Researcher: A tyrosine sits on a loop at this site on the target, a type II toxin-antitoxin system RelE/ParE family toxin from Nostoc sp. The binder is a nanobody.

The target sequence is: MNTQYLTSFLKDIKALKSTPHFESIKVLAFEEIPNTLSFTEITNIKKLKGYDNAYRIKIGNYRIGIIFDGETIIF

The starting design is: QVQLQESGGGLVQPGGSLRLSCAASGTDLSKSINGWYRQAPGKERELVASIFPEGIPGYAESVEGRFTISRDNVKNTLYLQMNSLKPEDTAMYYCRDIKTQSWGQGTQVTVSS

A model of the two together, with the target as the first chain:
Amino acid sequence: MNTQYLTSFLKDIKALKSTPHFESIKVLAFEEIPNTLSFTEITNIKKLKGYDNAYRIKIGNYRIGIIFDGETIIF
Amino acid sequence: QVQLQESGGGLVQPGGSLRLSCAASGTDLSKSINGWYRQAPGKERELVASIFPEGIPGYAESVEGRFTISRDNVKNTLYLQMNSLKPEDTAMYYCRDIKTQSWGQGTQVTVSS
Repeated sequence: MNTQYLTSFLKDIKALKSTPHFESIKVLAFEEIPNTLSFTEITNIKKLKGYDNAYRIKIGNYRIGIIFDGETIIF
Repeated sequence: QVQLQESGGGLVQPGGSLRLSCAASGTDLSKSINGWYRQAPGKERELVASIFPEGIPGYAESVEGRFTISRDNVKNTLYLQMNSLKPEDTAMYYCRDIKTQSWGQGTQVTVSS
């Protein structure tokens, strides 16, 4: 899957650097999702209510917001 | 039928500014996530800025602090204010209504000394 990362996500993940969830979120965002073949294969994902093309991925107690524009997953 | 019409591109010197406009018909931009994309020669198309229905913007790292996305819901028009332009910003710029996956025809921005 094509991925792109917006500044708000990059700042948020930097702020989590000292937490136990940092490594899991980093692996999900930069390794697991880019290596996924299609959007339908992404697990623990839900569509955000009130938005077309916005979703959240749950990892532990964290929720990661994304936009899927039909070709690219945008964090 | 959804139509998106970009305008405002042109040739500008480094450090200059341009304002792009995208007039929409056949869709209500205020009901979806909208975006500006760009494609430089030999490169893949990339999102440079997004805006949510409630007006929350997002930016690619390469343009944050220099570009500002906005939307006029009365005119159903999406804008991109581009300041402090660099040669690396040279590309064809496209607006997109992500809900309908519609593209405009593009407007060329060229930053050259």

How does the nanobody meet that tyrosine and the surface around it?

Modeller: All the structures and outcomes here are computed predictions, with no experimental test behind them. Numbering is sequential along each chain and follows no antibody scheme. The tyrosine is target Y51, and the binder's CDR2 gathers around it with F52, P53 and E54. Binder F52 and I33, from CDR1, both rest on target I67, in a strand. In CDR3, R96 and K99 form salt bridges with target D69 and D52 respectively, while I98 lies against target N53 and D69.

The framework takes part too. Its Y37 hydrogen bonds to target D69, L47 meets target Q4 and I74, and Y59, E61 and E64 surround target T7, with E64 also pairing with target K11.

Researcher: What does E54->Y do in CDR2?

Modeller: It scores far below the starting design. The glutamate lies against target Y51 and hydrogen bonds to it, whereas the tyrosine variant has no reliably predicted position on the target. A bulky ring may be unable to reproduce that fit, though this is only an inference.

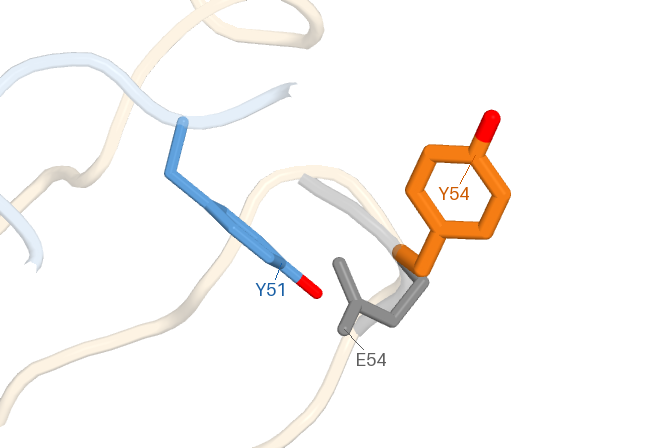
Binder E54->Y beside target Y51, with the variant laid onto the earlier design's pose, the old side chain in gray, the new one in orange and the target in blue. Each close-up shows one of several predicted models, with close polar atoms joined by dashes; only those that persist from model to model count as bonds in the text.

Researcher: And F52->Y, in the same loop?

Modeller: This variant also comes out far behind the start in the prediction. Binder F52 sits against target Y51 and I67, and with the added hydroxyl the nanobody cannot be placed with confidence. That leaves no new contacts from which to read a cause, and the starting design stays.

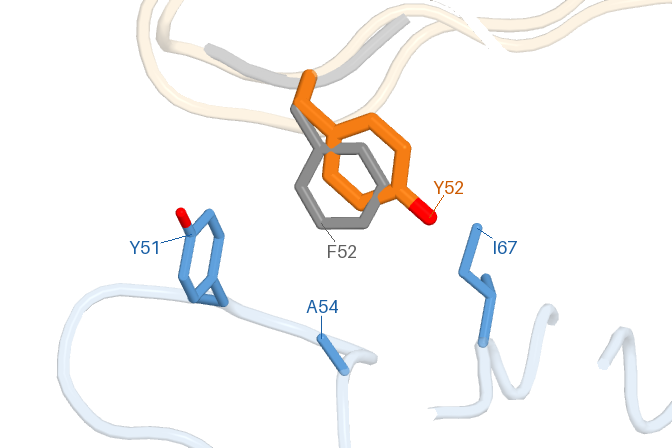
Binder F52->Y laid onto the earlier design's pose, with target Y51, A54 and I67.

Researcher: How does S50->P, also in CDR2, fare?

Modeller: It comes out ahead in the prediction and becomes the best design so far. The serine only grazes target L6 and I67, while proline settles against both, and binder I33 gains a contact with target Y51. Proline's compact, nonpolar ring probably suits those hydrophobic side chains better than a small polar group does. It also restricts the backbone, which may help hold CDR2 in place.

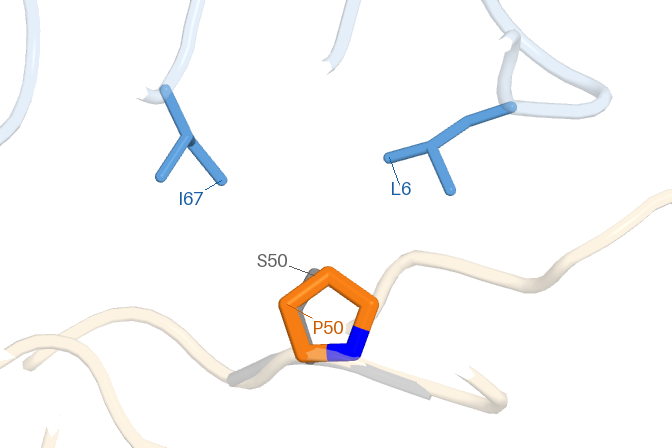
Binder S50->P with target L6 and I67.

Researcher: With P50 carried forward, what about I98->L in CDR3?

Modeller: That substitution is expected to enhance affinity, so it is kept alongside P50. Leucine lies against target N53 and D69, just as isoleucine does, but binder I33 now reaches N53 as well. The two side chains are equal in size, with leucine branching one carbon farther from the backbone. That shape may let CDR1 and CDR3 fit more closely around the target's loops.

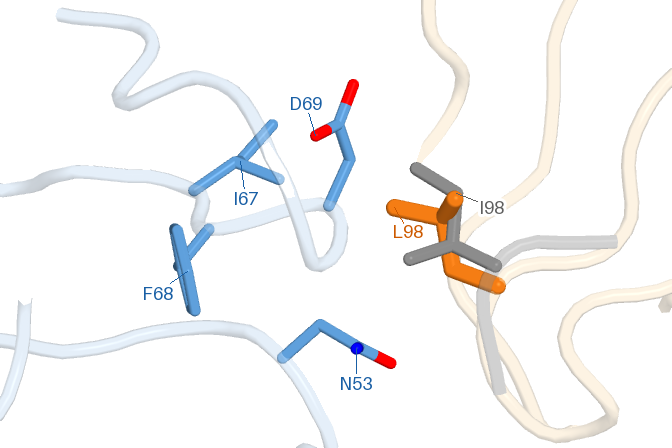
Binder I98->L with target N53, I67, F68 and D69.

Researcher: What happens with E54->D on that design?

Modeller: The variant scores below the best design so far. Glutamate both touches and hydrogen bonds to target Y51, while aspartate keeps no lasting contact with the target. The charge is the same and the chain is one carbon shorter, so reach seems to be what matters here. E54 stays.

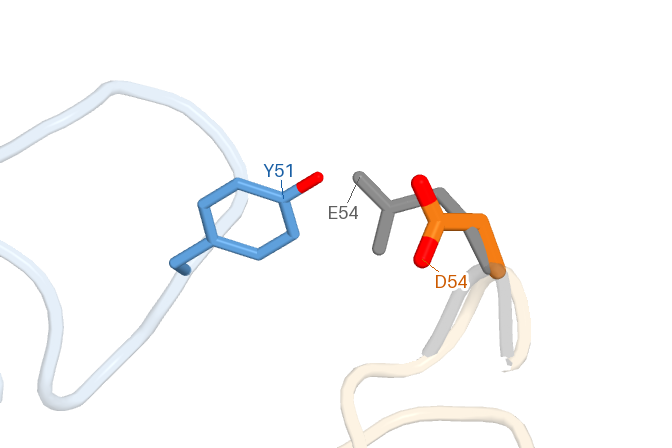
Binder E54->D with target Y51.

Researcher: And P50->Y?

Modeller: It falls far behind in the prediction. Proline rests on both target L6 and I67, and tyrosine retains only I67. Taken with the serine result, this suggests a snug hydrophobic space that serine fills poorly and a large aromatic ring fits badly. Losing proline's backbone restraint could add to the cost.

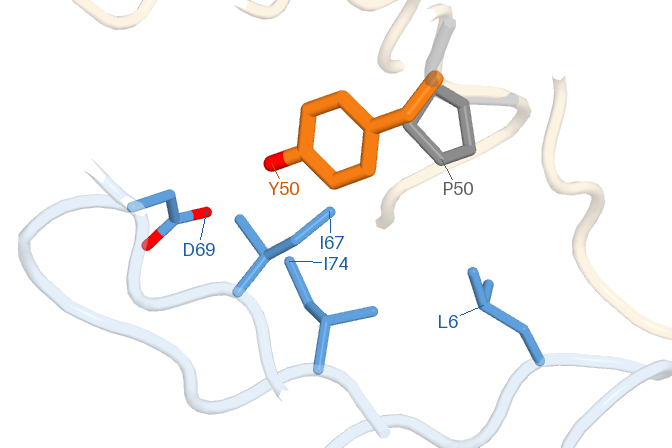
Binder P50->Y with target L6, I67, D69 and I74.

Researcher: What is the prediction for F52->T?

Modeller: It is expected to reduce affinity. The phenylalanine ring spans target Y51 and I67, but threonine holds on to neither, and binder I33 loses its contact with target N53. A short, polar side chain probably leaves a gap where the ring covers nonpolar surface.

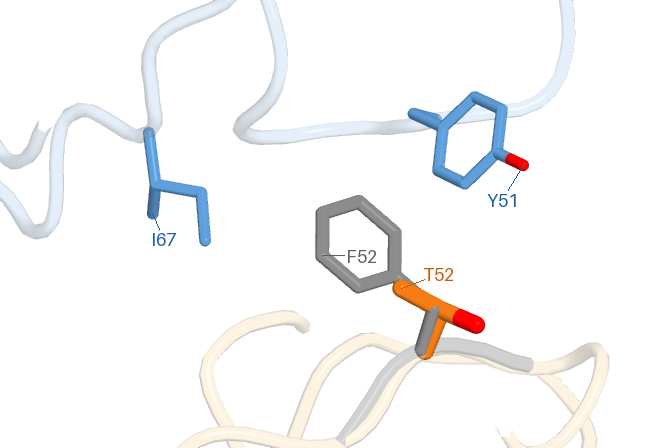
Binder F52->T with target Y51 and I67.

Researcher: How about Y59->F, farther along CDR2?

Modeller: It scores about level with the best design so far, and Y59 is retained. The backbone-to-backbone hydrogen bond with target T7 survives. Another backbone hydrogen bond to T7 disappears, while binder E61 gains contact with that threonine. Since the surviving link runs through the main chain, the tyrosine's hydroxyl appears to matter little.

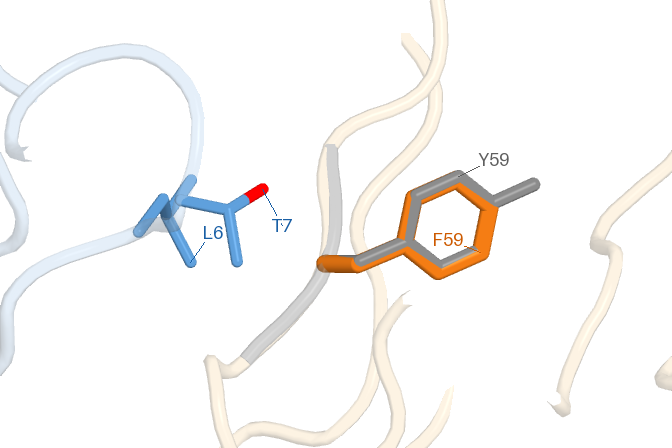
Binder Y59->F with target L6 and T7.

Researcher: Back in CDR3, what does L98->F do?

Modeller: The prediction puts it far behind. Phenylalanine keeps leucine's contacts with target N53 and D69 and even adds target I67, but binder I33 loses touch with N53. The larger ring may crowd its neighbour in CDR1. Touching more of the target does not necessarily make a better interface.

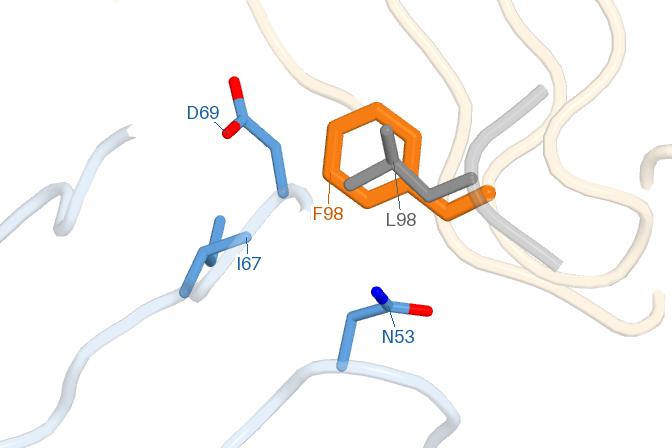
Binder L98->F with target N53, I67 and D69.

Researcher: And R96->V, in the same loop?

Modeller: This one scores below the best design so far. Arginine forms a salt bridge with target D69 and hydrogen bonds to its backbone, whereas the short, uncharged valine has no persistent partner on the target. Binder Y37 comes to rest against D69, and binder R45 gains a salt bridge with target E71, but these apparently do not make up for the loss.

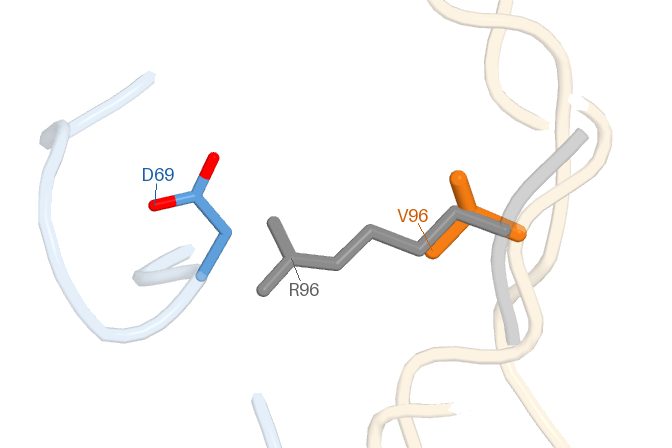
Binder R96->V with target D69.

Researcher: How does F52->I compare?

Modeller: It comes out behind in the prediction. Isoleucine only brushes target Y51 and gives up the contact that phenylalanine has with target I67. Being hydrophobic seems insufficient here. Together with threonine, it points to a need for the reach and flat face of an aromatic ring.

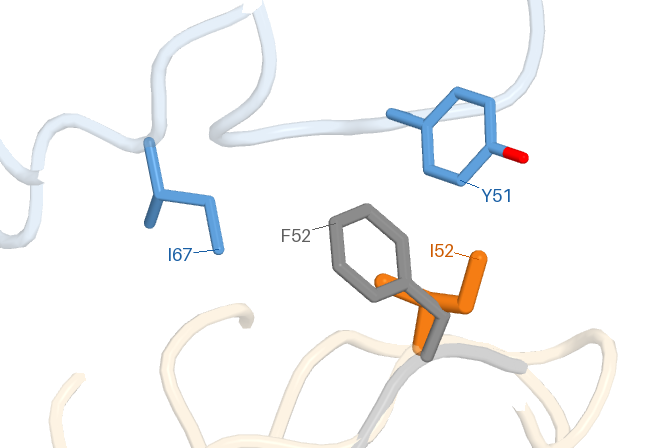
Binder F52->I with target Y51 and I67.

Researcher: What about I33->P in CDR1?

Modeller: A large reduction in affinity is expected. In the best design so far, I33 lies against target Y51, N53 and I67, linking a loop to a strand. With proline, no dependable bound arrangement emerges. Proline has less reach and lacks a backbone amide hydrogen, so it could both remove packing and distort CDR1.

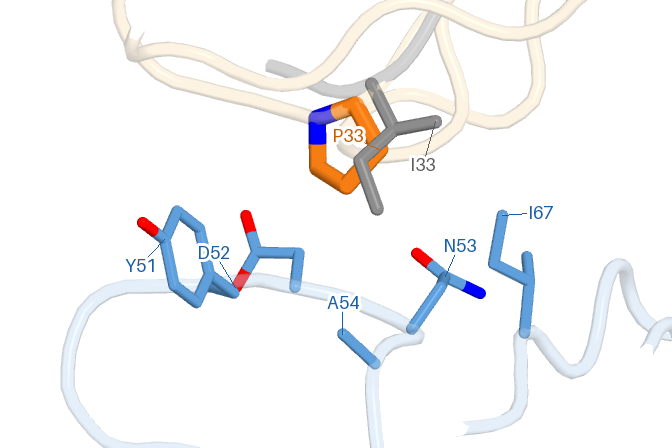
Binder I33->P with target Y51, D52, N53, A54 and I67.

Researcher: What does F52->Y do on the design carrying P50 and L98?

Modeller: Here it scores above that design and becomes the best design so far. Tyrosine rests on target Y51 and I67, as phenylalanine does, so the contacts do not explain the gain. The same substitution falls far behind on the starting design. P50, L98 or both may settle the interface enough to accommodate the hydroxyl, but no variant separates their roles in this.

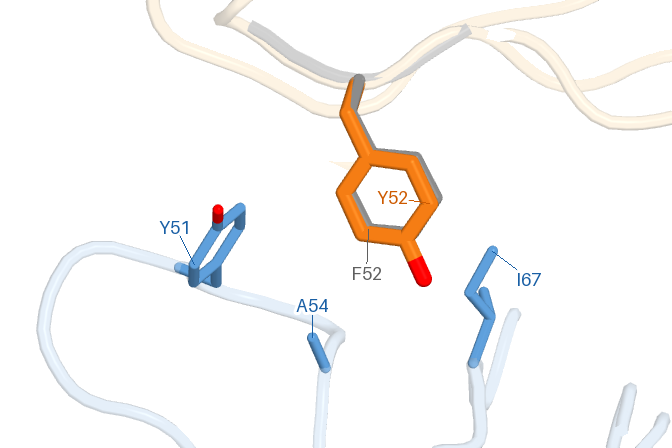
Binder F52->Y with target Y51, A54 and I67.

Researcher: With P50, Y52 and L98 in place, how does L98->K fare?

Modeller: It lands far behind in the prediction. Leucine sits against target N53 and D69, while the lysine variant has no trustworthy placement. A positive charge near D69 might look attractive, but binder R96 already pairs with that aspartate. A flexible, charged chain may be a poor replacement for compact nonpolar packing.

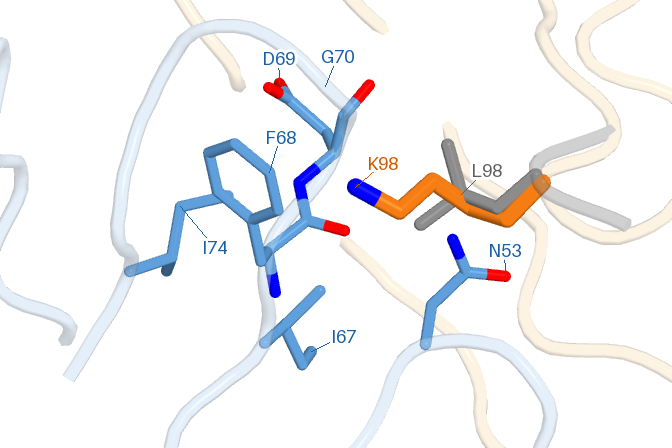
Binder L98->K laid onto the earlier design's pose, with target N53, I67, F68, D69, G70 and I74.

Researcher: And L98->V?

Modeller: It scores far below the best design so far. The predicted complex is again too uncertain to show what becomes of leucine's contacts with target N53 and D69. Valine is shorter and, like isoleucine, branches next to the backbone, so it plausibly lacks both the length and the shape for this spot.

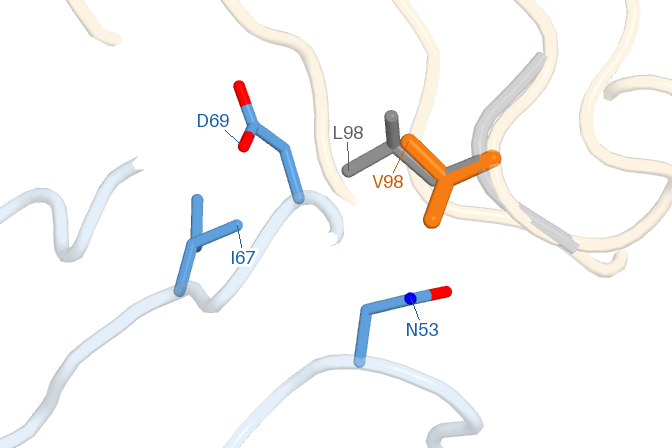
Binder L98->V laid onto the earlier design's pose, with target N53, I67 and D69.

Researcher: What does L98->F do on the design carrying Y52?

Modeller: It is expected to reduce affinity here too, though by a smaller margin, and L98 stays. The ring again adds target I67 to the contacts with N53 and D69, and binder I33 again loses N53. Binder R96 also gains packing against D69. The recurring loss at I33 supports the idea that phenylalanine disturbs the neighbouring fit.

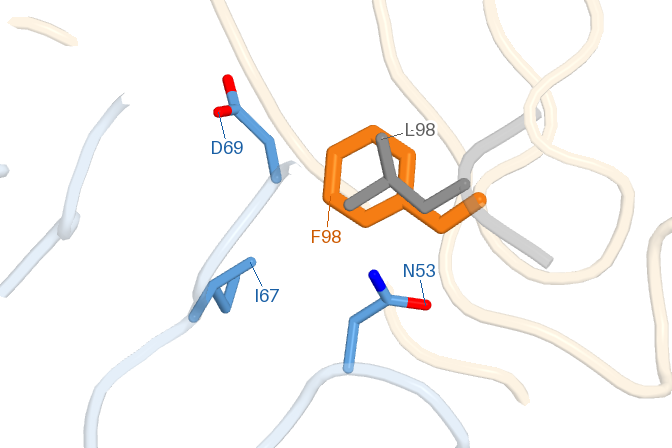
Binder L98->F with target N53, I67 and D69.

Researcher: Which design is best overall?

Modeller: The one combining S50->P, I98->L and F52->Y. It comes out far ahead of the start in the prediction, and its interface is modelled with confidence.

Its sequence is: QVQLQESGGGLVQPGGSLRLSCAASGTDLSKSINGWYRQAPGKERELVAPIYPEGIPGYAESVEGRFTISRDNVKNTLYLQMNSLKPEDTAMYYCRDLKTQSWGQGTQVTVSS

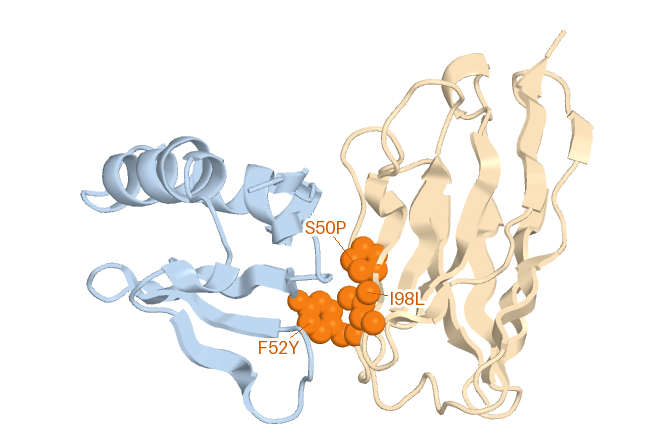
The whole final complex, with the target in pale blue, the binder in pale orange and the side chains that differ from the start as orange spheres.

Researcher: So what does this target want from a binder?

Modeller: The predictions favor closely fitted packing around target Y51 and I67. On the binder, that means isoleucine at 33, a compact proline at 50 that also covers target L6, and an aromatic ring at 52, with tyrosine preferred once P50 and L98 are present. At 98 they favor leucine against target N53 and D69.

They also favor polar side chains with enough reach: binder E54 for target Y51, and binder R96 for target D69. Binder position 59 holds target T7 through its backbone and accepts tyrosine or phenylalanine. Binder Y37, R45, L47, P53, E61, E64 and K99 complete the modelled interface, though no variant probes them.

The changes to avoid, on these predictions, are proline at 33, a bulky ring at 50, short branched side chains at 52 or 96, a shorter or aromatic residue at 54, and a smaller, aromatic or positively charged one at 98. Each preference belongs to its surroundings, since the same tyrosine at 52 scores far below phenylalanine in one design and above it in another.